# Mutating a minibinder against a sigma-70 family factor from [Clostridium] leptum

Target, a sigma-70 family RNA polymerase sigma factor from [Clostridium] leptum DSM 753: MLNMNLLELLTHAQAHDEDAILYLFQKFKSLILKYAYILEYEDAKSELELFFLELILKMPLKNFGGKDSNFRILAYIKQSMQRHYIYLSKQKSNYQIHNLFLEELPTKEHSDSTESIIVIREFVQHQSPINRKIILYRYLGYSNAEIGNRFHLSRQSINRHIQKIKVDFINWQKQN

Starting minibinder, 72 residues: DPEIRRAVLAFQREVFEALEDGEIEDEEEFRRYVRERLPAELSPDSPGYREVVDGLAFIASVYFDGEFPLDQ

Here is the predicted structure of the unmutated complex.
Amino acid sequence: MLNMNLLELLTHAQAHDEDAILYLFQKFKSLILKYAYILEYEDAKSELELFFLELILKMPLKNFGGKDSNFRILAYIKQSMQRHYIYLSKQKSNYQIHNLFLEELPTKEHSDSTESIIVIREFVQHQSPINRKIILYRYLGYSNAEIGNRFHLSRQSINRHIQKIKVDFINWQKQN
Amino acid sequence: DPEIRRAVLAFQREVFEALEDGEIEDEEEFRRYVRERLPAELSPDSPGYREVVDGLAFIASVYFDGEFPLDQ
């Protein structure tokens, strides 16, 4: 049984001590599983585990000596895992928006769209009222022709709106 | 499950059409409509529940100033 504090465990882990690495994985297992469940895609657990491994092998231990080192290490690891979770969640959202607006949707990467729509909510709220409805219609599976009938616009006009929404989303992501 | 996915989309479209037709006029009516009509196969214990609720939240964000409309 290891009686070492986190700084000592990380020092051993960075020297490639397999028992220290395993112990750290066990210690943070419920955090990894929590984020993997929220993300809901099959490789989420493995991606979070890979990130966690790289984190514990590379984090700068020099900064964590002294008072409250266990608390500061724990906070750094939790914040790093949260930031990576947000990154993975945003990558999933980009994929979902692109798939929603593809006119010839391939069925290969049909993935869990639910969490992604929550993450895109901020982008959608900054869209014009007509564009917000167009996004919603596409989310619900209506065709451009069907949307055009509802707005009294041509299918080509709807497609033009959709292309602008795609460009706006790309630009929005560059700023965030 | 394809049957669950069809049920999710069908209910989301039903609620959307009720909003477009003016049958649902405010956020309180939206919550009541959902609570009263949510299919049994999409109950809180079902595998489709989170998906249907997230889609309904998106619909509500388009119609009602961005608040999450479903408390329970």

The site was a largely helical surface where the target's L136, Y137, Y139, L140 and Y142 formed a hydrophobic patch, bordered by the basic R121, R132, K133 and R150. The binder faced it with helices 1 and 3. All structures and binding effects described here were computed, not measured.

Each candidate was made from, and compared with, the template, meaning the best design so far. Mutations were always in the binder, and residues numbered above 72 belong to the target.

## R5L, F16H, E17Q

Helix 1 received R to L at position 5, F to H at 16 and E to Q at 17. R5 had grazed the target's S111, F16 had rested on L136, Y137, L140 and Y142, and E17 had bonded to Y142 and R150.

Predicted binding was essentially unchanged, so the template stayed. In a shifted pose, H16 lost L136 and Q17 only brushed R150. New salt bridges from the binder's E20 to R150 and D54 to R121 may have compensated.

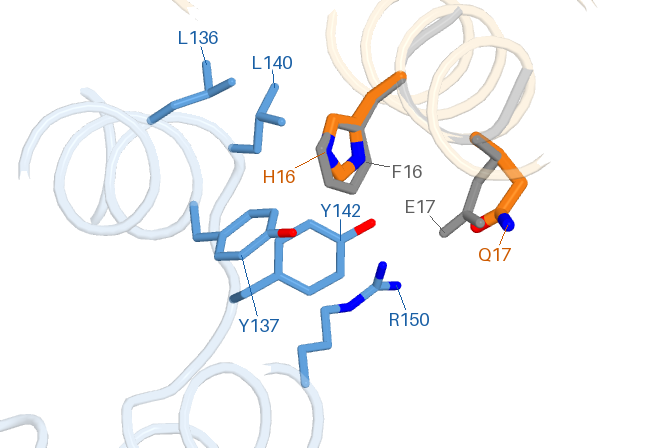
F16H and E17Q near target L136, Y142 and R150, with the old binder laid onto the new pose, old side chains gray, new ones orange and target residues blue. These views use one predicted model apiece and draw its polar contacts as dashes; the text counts only contacts that most of the models share.

## R50W, D54E, I59V

This candidate changed R to W at position 50, D to E at 54 and I to V at 59, all in helix 3. R50 had formed a salt bridge with the target's E40, D54 had lain against T114 and I118, and I59 against L136.

The set was predicted to impair binding and was dropped. No reliable pose emerged, though losing a charge pair and trimming a hydrophobic contact were plausible costs.

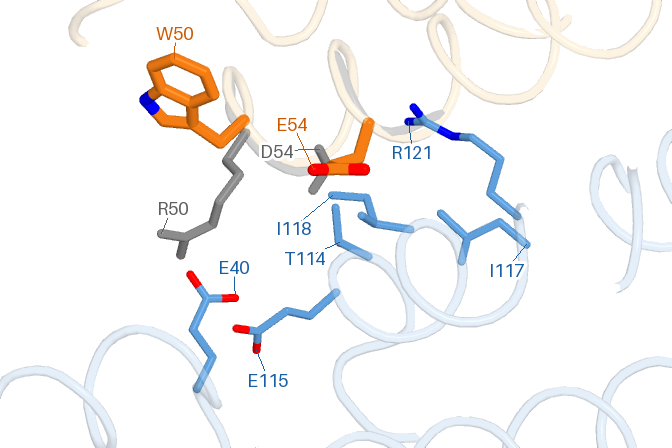
D54E and R50W on the earlier pose, near target E40, T114 and I118.

## I59L

The mutation I to L at position 59 altered only the helix 3 contact with the target's L136.

It was expected to reduce affinity, and I59 stayed. The binder could not be placed with confidence. Because the two residues are isomers, branching probably mattered here beyond hydrophobicity.

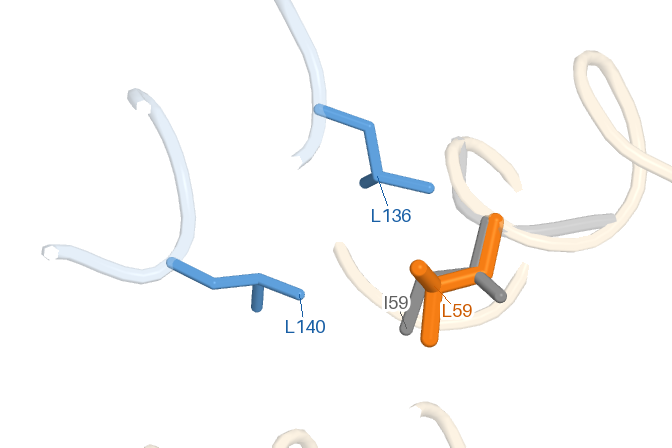
I59L on the earlier pose, beside target L136 and L140.

## F58V

Next came F to V at position 58 in helix 3, where the ring had touched the target's I117, V124, I135, L136 and Y139.

The prediction was for impaired binding, with no dependable pose, and the template held. Valine was probably too short to reach across this hydrophobic surface.

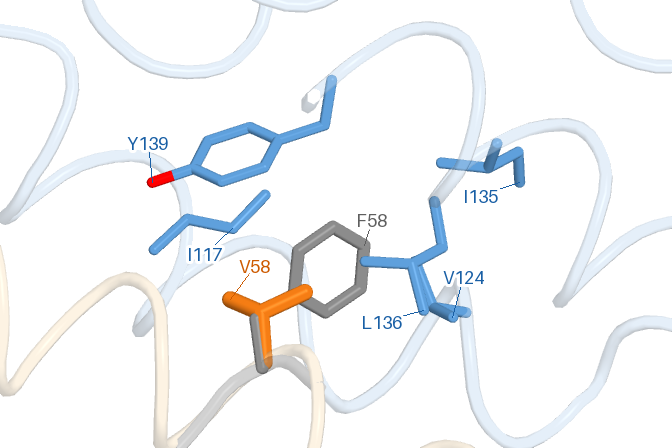
F58V on the earlier pose, among target I117, V124, I135, L136 and Y139.

## R13V, E17V, R50H, F58M

The mutations were R to V at position 13, E to V at 17, R to H at 50 and F to M at 58. In helix 1, R13 had hydrogen-bonded to the target backbone at L140 and G141, while E17 held Y142 and R150. R50 had paired with the target's E40, and F58 had covered the surface around L136.

A large reduction in affinity was expected, ruling the candidate out. Its pose was uncertain. Valines cannot supply those polar bonds, but no single mutation could be blamed.

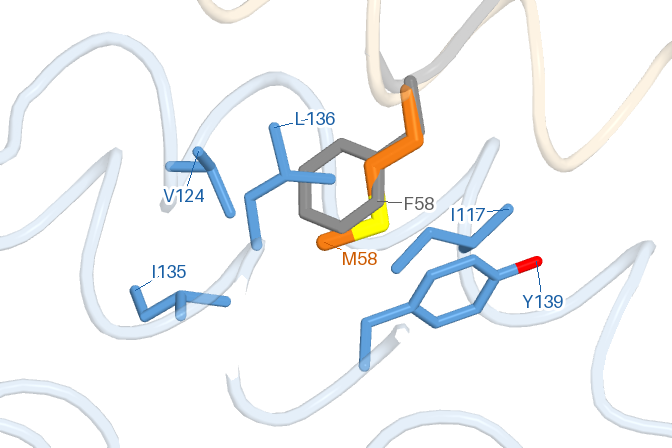
F58M on the earlier pose, near target I117, L136 and Y139.

## E17A, S61A, V62R

Here E to A at position 17 joined S to A at 61 and V to R at 62. E17 had engaged the target's Y142 and R150. In helix 3, S61 had skimmed Q125 and R132, and V62 had nestled against R132, K133 and L136.

These mutations were predicted to impair binding severely and were discarded. Without a trustworthy pose, one possible explanation was charge: an acid was removed and an arginine added beside basic target residues.

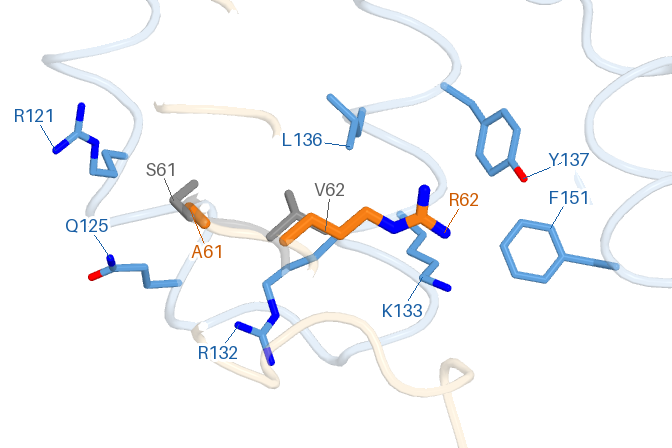
V62R and S61A on the earlier pose, near target Q125, R132, K133 and L136.

## R13L, F16Y, D54F

This candidate carried R to L at position 13, F to Y at 16 and D to F at 54. R13 had bonded to the target backbone, F16 had sat on the hydrophobic patch, and D54 had touched T114 and I118.

Affinity was expected to fall, so the template remained. No convincing pose was found. Lost hydrogen bonds or added bulk could each have contributed.

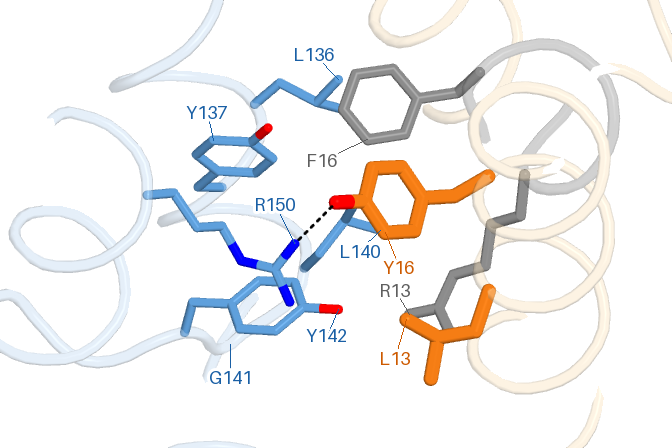
F16Y and R13L near target L136, Y137, L140, G141 and Y142.

## A57F

The mutation A to F at position 57 enlarged a helix 3 residue that had only just reached the target's R121.

No clear change in binding was predicted, and it was not kept. The pose moved, and the ring found no lasting target partner, which may explain why its extra surface brought nothing.

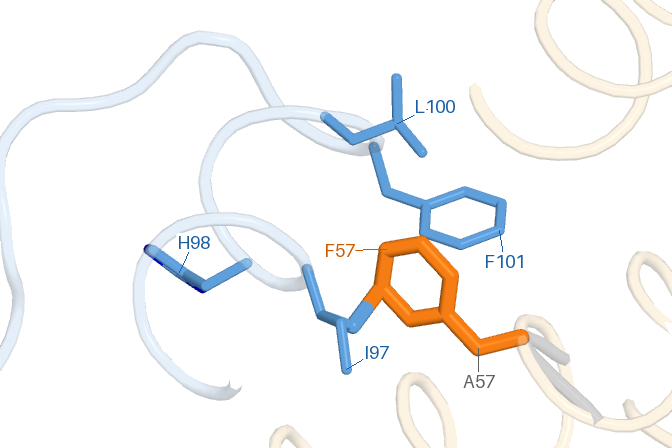
A57F near target I97, H98, L100 and F101, with the old binder laid onto the new pose.

## F58L, S61Q, E67D

Helix 3 received F to L at position 58 and S to Q at 61, with E to D at 67 in a loop. F58 had spanned the target surface from I117 to Y139, S61 had brushed Q125 and R132, and E67 had no steady partner.

Together they were predicted to improve binding, and this candidate became the template. In a shifted pose, L58 kept L136 and Y139. Q61 lay against R121 and V124 and hydrogen-bonded to R121, including its backbone, while D67 formed a salt bridge with the same arginine. Anchoring R121 may have outweighed the smaller footprint at 58, though the mutations were not tested separately.

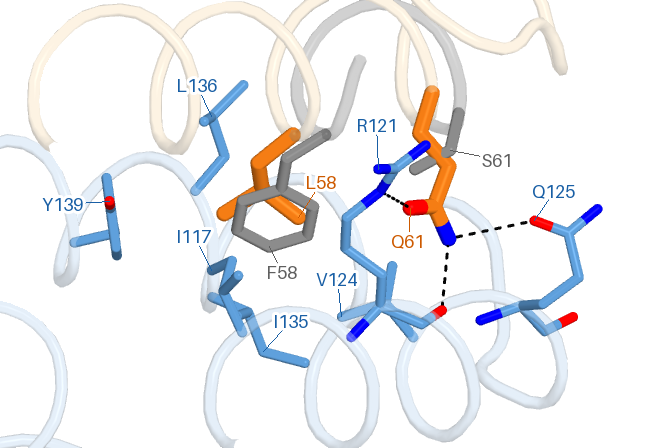
F58L and S61Q near target R121, V124, L136 and Y139.

## Q12N, V53S, Y63E

The next mutations were Q to N at position 12, V to S at 53 and Y to E at 63. Q12 in helix 1 had grazed the target's Y139 and L140. In helix 3, V53 had made no stable contact and Y63 had leaned on K133.

This combination was expected to enhance affinity and was carried forward. E63 formed a salt bridge with K133, while the binder's E20 lost its own. N12 scarcely touched L140 and S53 stayed clear. The new charge pair was a plausible but unisolated cause.

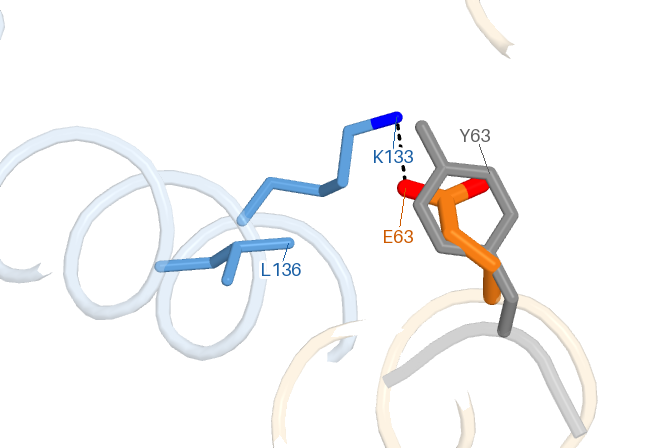
Y63E beside target K133 and L136.

## E51R

The mutation E to R at position 51 reversed the charge of a helix 3 residue with no regular target contact.

Predicted affinity stayed about level, and the template was retained. R51 merely brushed the target's E104 and Y139, and the binder's D65 lost a salt bridge to R132. The position appeared peripheral.

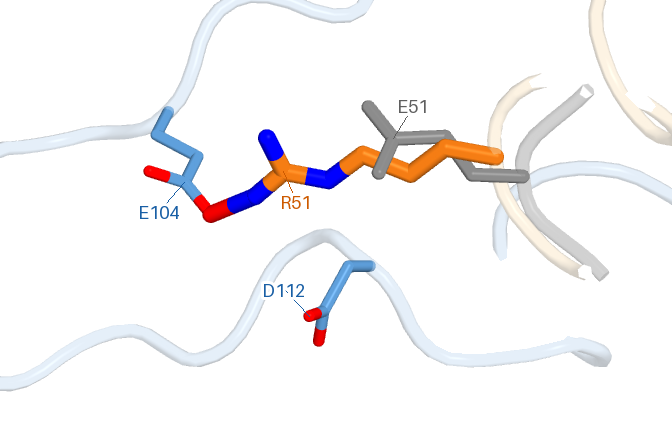
E51R near target E104 and D112.

## N12R

In helix 1, N to R at position 12 lengthened a side chain that had lightly touched the target's L140.

Binding was predicted to be impaired, so N12 stayed. R12 lay against Y139 and hydrogen-bonded to it, and salt bridges appeared from the binder's R13 to E146 and E20 to K133. However, the binder's L9 lost L140 and I59 lost L136. That hydrophobic packing may have been worth more than the polar gains.

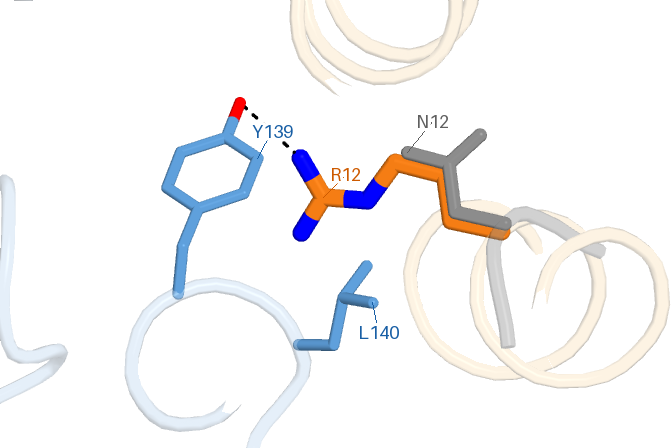
N12R beside target Y139 and L140.

## L9Y, R13E, R50H

This candidate combined L to Y at position 9, R to E at 13 and R to H at 50. In the template, L9 rested on the target's L140, R13 lay on Y142, and R50 hydrogen-bonded to T114.

The mutations were expected to reduce affinity sharply and were rejected. The pose shifted, and E13 bonded to Y142 and R150, but Y9 only skimmed L140 and H50 had no steady contact. The binder's E17 and E20 lost their hydrogen bonds to Y142 and Y137, suggesting that helix 1 was less well seated.

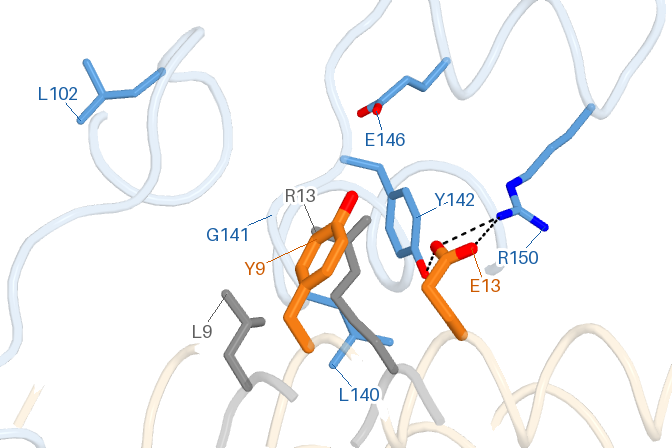
R13E and L9Y near target L140, Y142, E146 and R150.

## F16L

The mutation F to L at position 16 replaced the helix 1 ring that touched the target's L136, Y137, L140 and Y142.

On its own it was predicted to improve binding, and it entered the template. L16 kept all but Y142, and the binder's N12 now packed against L140. A smaller, still hydrophobic side chain probably let the helix settle more closely.

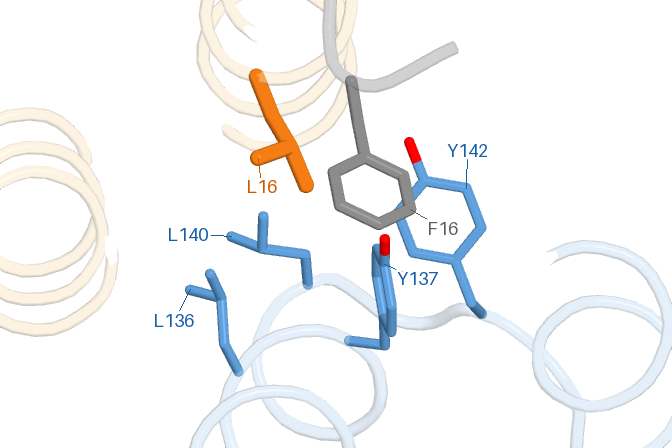
F16L among target L136, Y137, L140 and Y142.

## N12W, E20M, I59F, Q61N

Helix 1 received N to W at position 12 and E to M at 20, and helix 3 received I to F at 59 and Q to N at 61. N12 had touched the target's L140, E20 had bonded to Y137 and R150, I59 had met L136 and L140, and Q61 had held R121.

Predictions showed greatly impaired binding and no reliable pose, leaving the template in place. The larger rings may have crowded L140, and asparagine may have fallen short of R121.

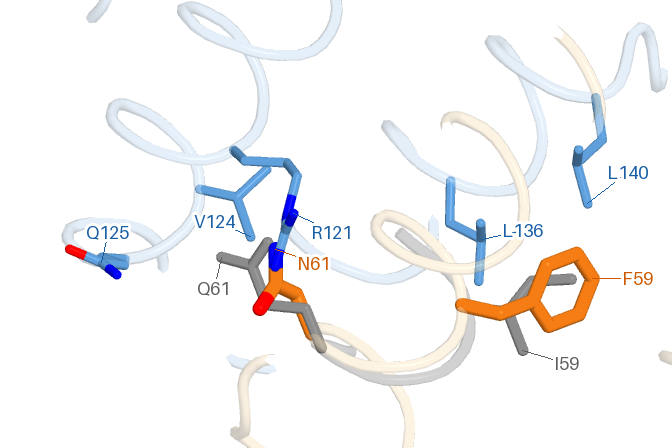
Q61N and I59F on the earlier pose, near target R121, L136 and L140.

## D54W, L58A, I59A, D67N

The mutations were D to W at position 54, L to A at 58, I to A at 59 and D to N at 67. D54 and L58 had touched the target's I117, and L58 and I59 together had covered L136, Y139 and L140. D67 had no steady contact in this template.

Affinity was expected to drop steeply, and the candidate was set aside. Its placement was uncertain, but the alanines probably hollowed out the hydrophobic face of helix 3.

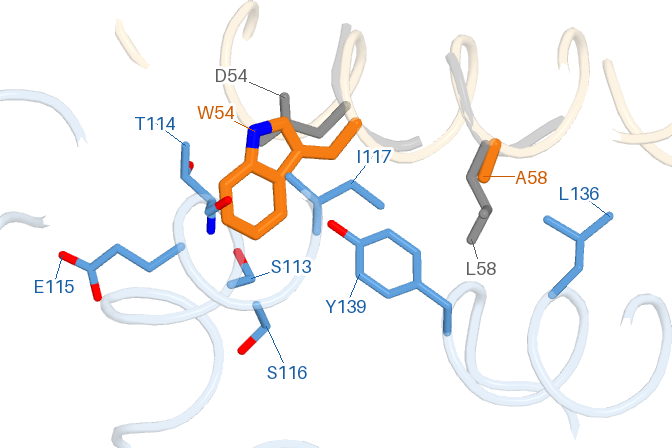
D54W and L58A on the earlier pose, near target I117, L136 and Y139.

## A57P

The mutation A to P at position 57 fell within helix 3, where the alanine now lay against the target's R121.

It was predicted to impair binding greatly, so A57 stayed. P57 still touched R121, so the contacts did not explain the loss. Proline lacks a backbone NH and probably strained the helix.

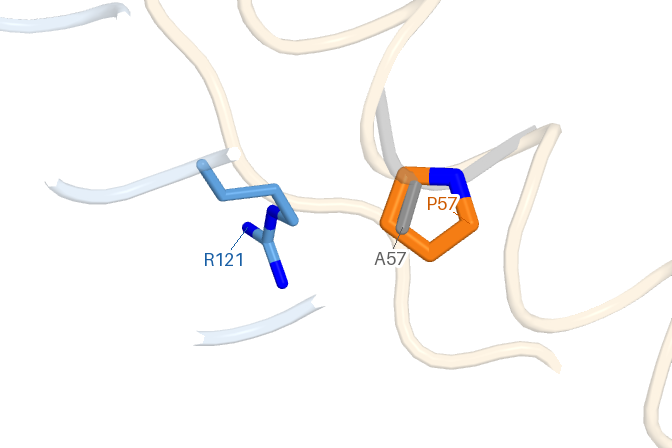
A57P beside target R121.

## D1S, E20F, F30M, L38I

This candidate changed D to S at position 1, E to F at 20, F to M at 30 and L to I at 38. Only E20 in helix 1 had consistently touched the target, through a hydrogen bond to Y137 and a salt bridge with R150. F30 lay in helix 2, and the others in loops.

The set was expected to enhance affinity and became the template. F20 packed against R150, the binder's L16 gained Y142, and the other new residues stayed off the target. An aromatic ring can pair favorably with arginine, although effects within the binder could also have contributed.

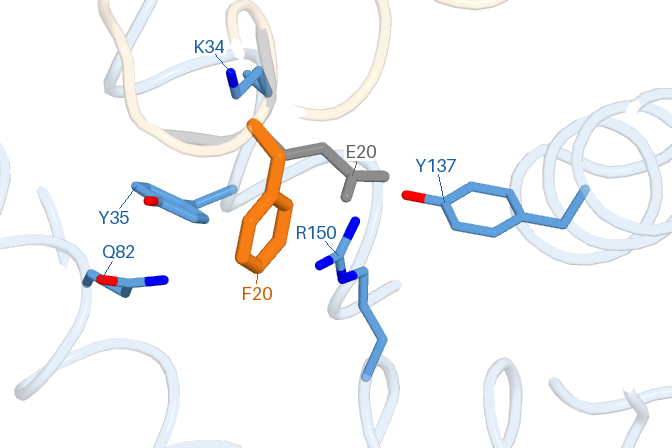
E20F near target Y137 and R150, with the old binder laid onto the new pose.

## The resulting design

That last template was the best overall, with a confidently modelled interface and far better predicted binding than the start.

Final sequence: SPEIRRAVLAFNREVLEALFDGEIEDEEEMRRYVRERIPAELSPDSPGYREVSDGLALIAQVEFDGDFPLDQ

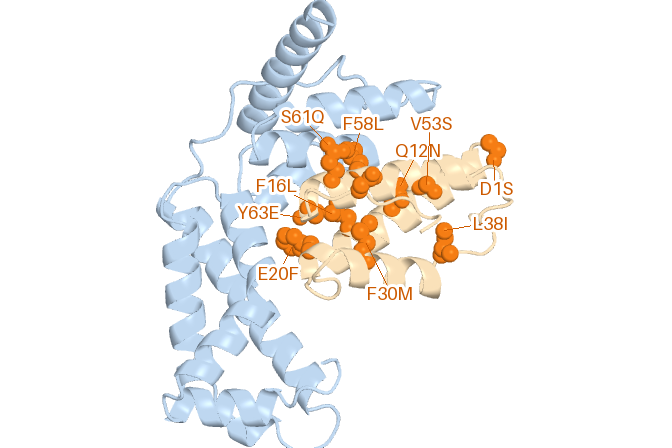
The whole final complex, with the target pale blue, the binder pale orange and side chains that differ from the start as orange spheres.

## What the predictions favored

The predictions favored medium-sized aliphatic side chains on the target's patch around L136 and L140, supplied by the binder's L9, L16, L58, I59 and V62. In single mutations, leucine beat phenylalanine at 16, isoleucine beat leucine at 59, and valine fell short of phenylalanine at 58.

Around that core, the favored design matched the target's charges. The binder's E17 paired with R150, E63 with K133, D67 with R121, and R13 with E146. Q61 offered a long amide to R121, and F20 a ring to R150. These residues were introduced or replaced only in groups, so their individual value remained uncertain.

The predictions argued against proline at 57 in helix 3, arginine at 12, and new polar contacts gained at the expense of hydrophobic packing. Combinations that cut 58 and 59 to alanine, crowded L140 with large rings or placed arginine at 62 beside the target's basic residues were also disfavored.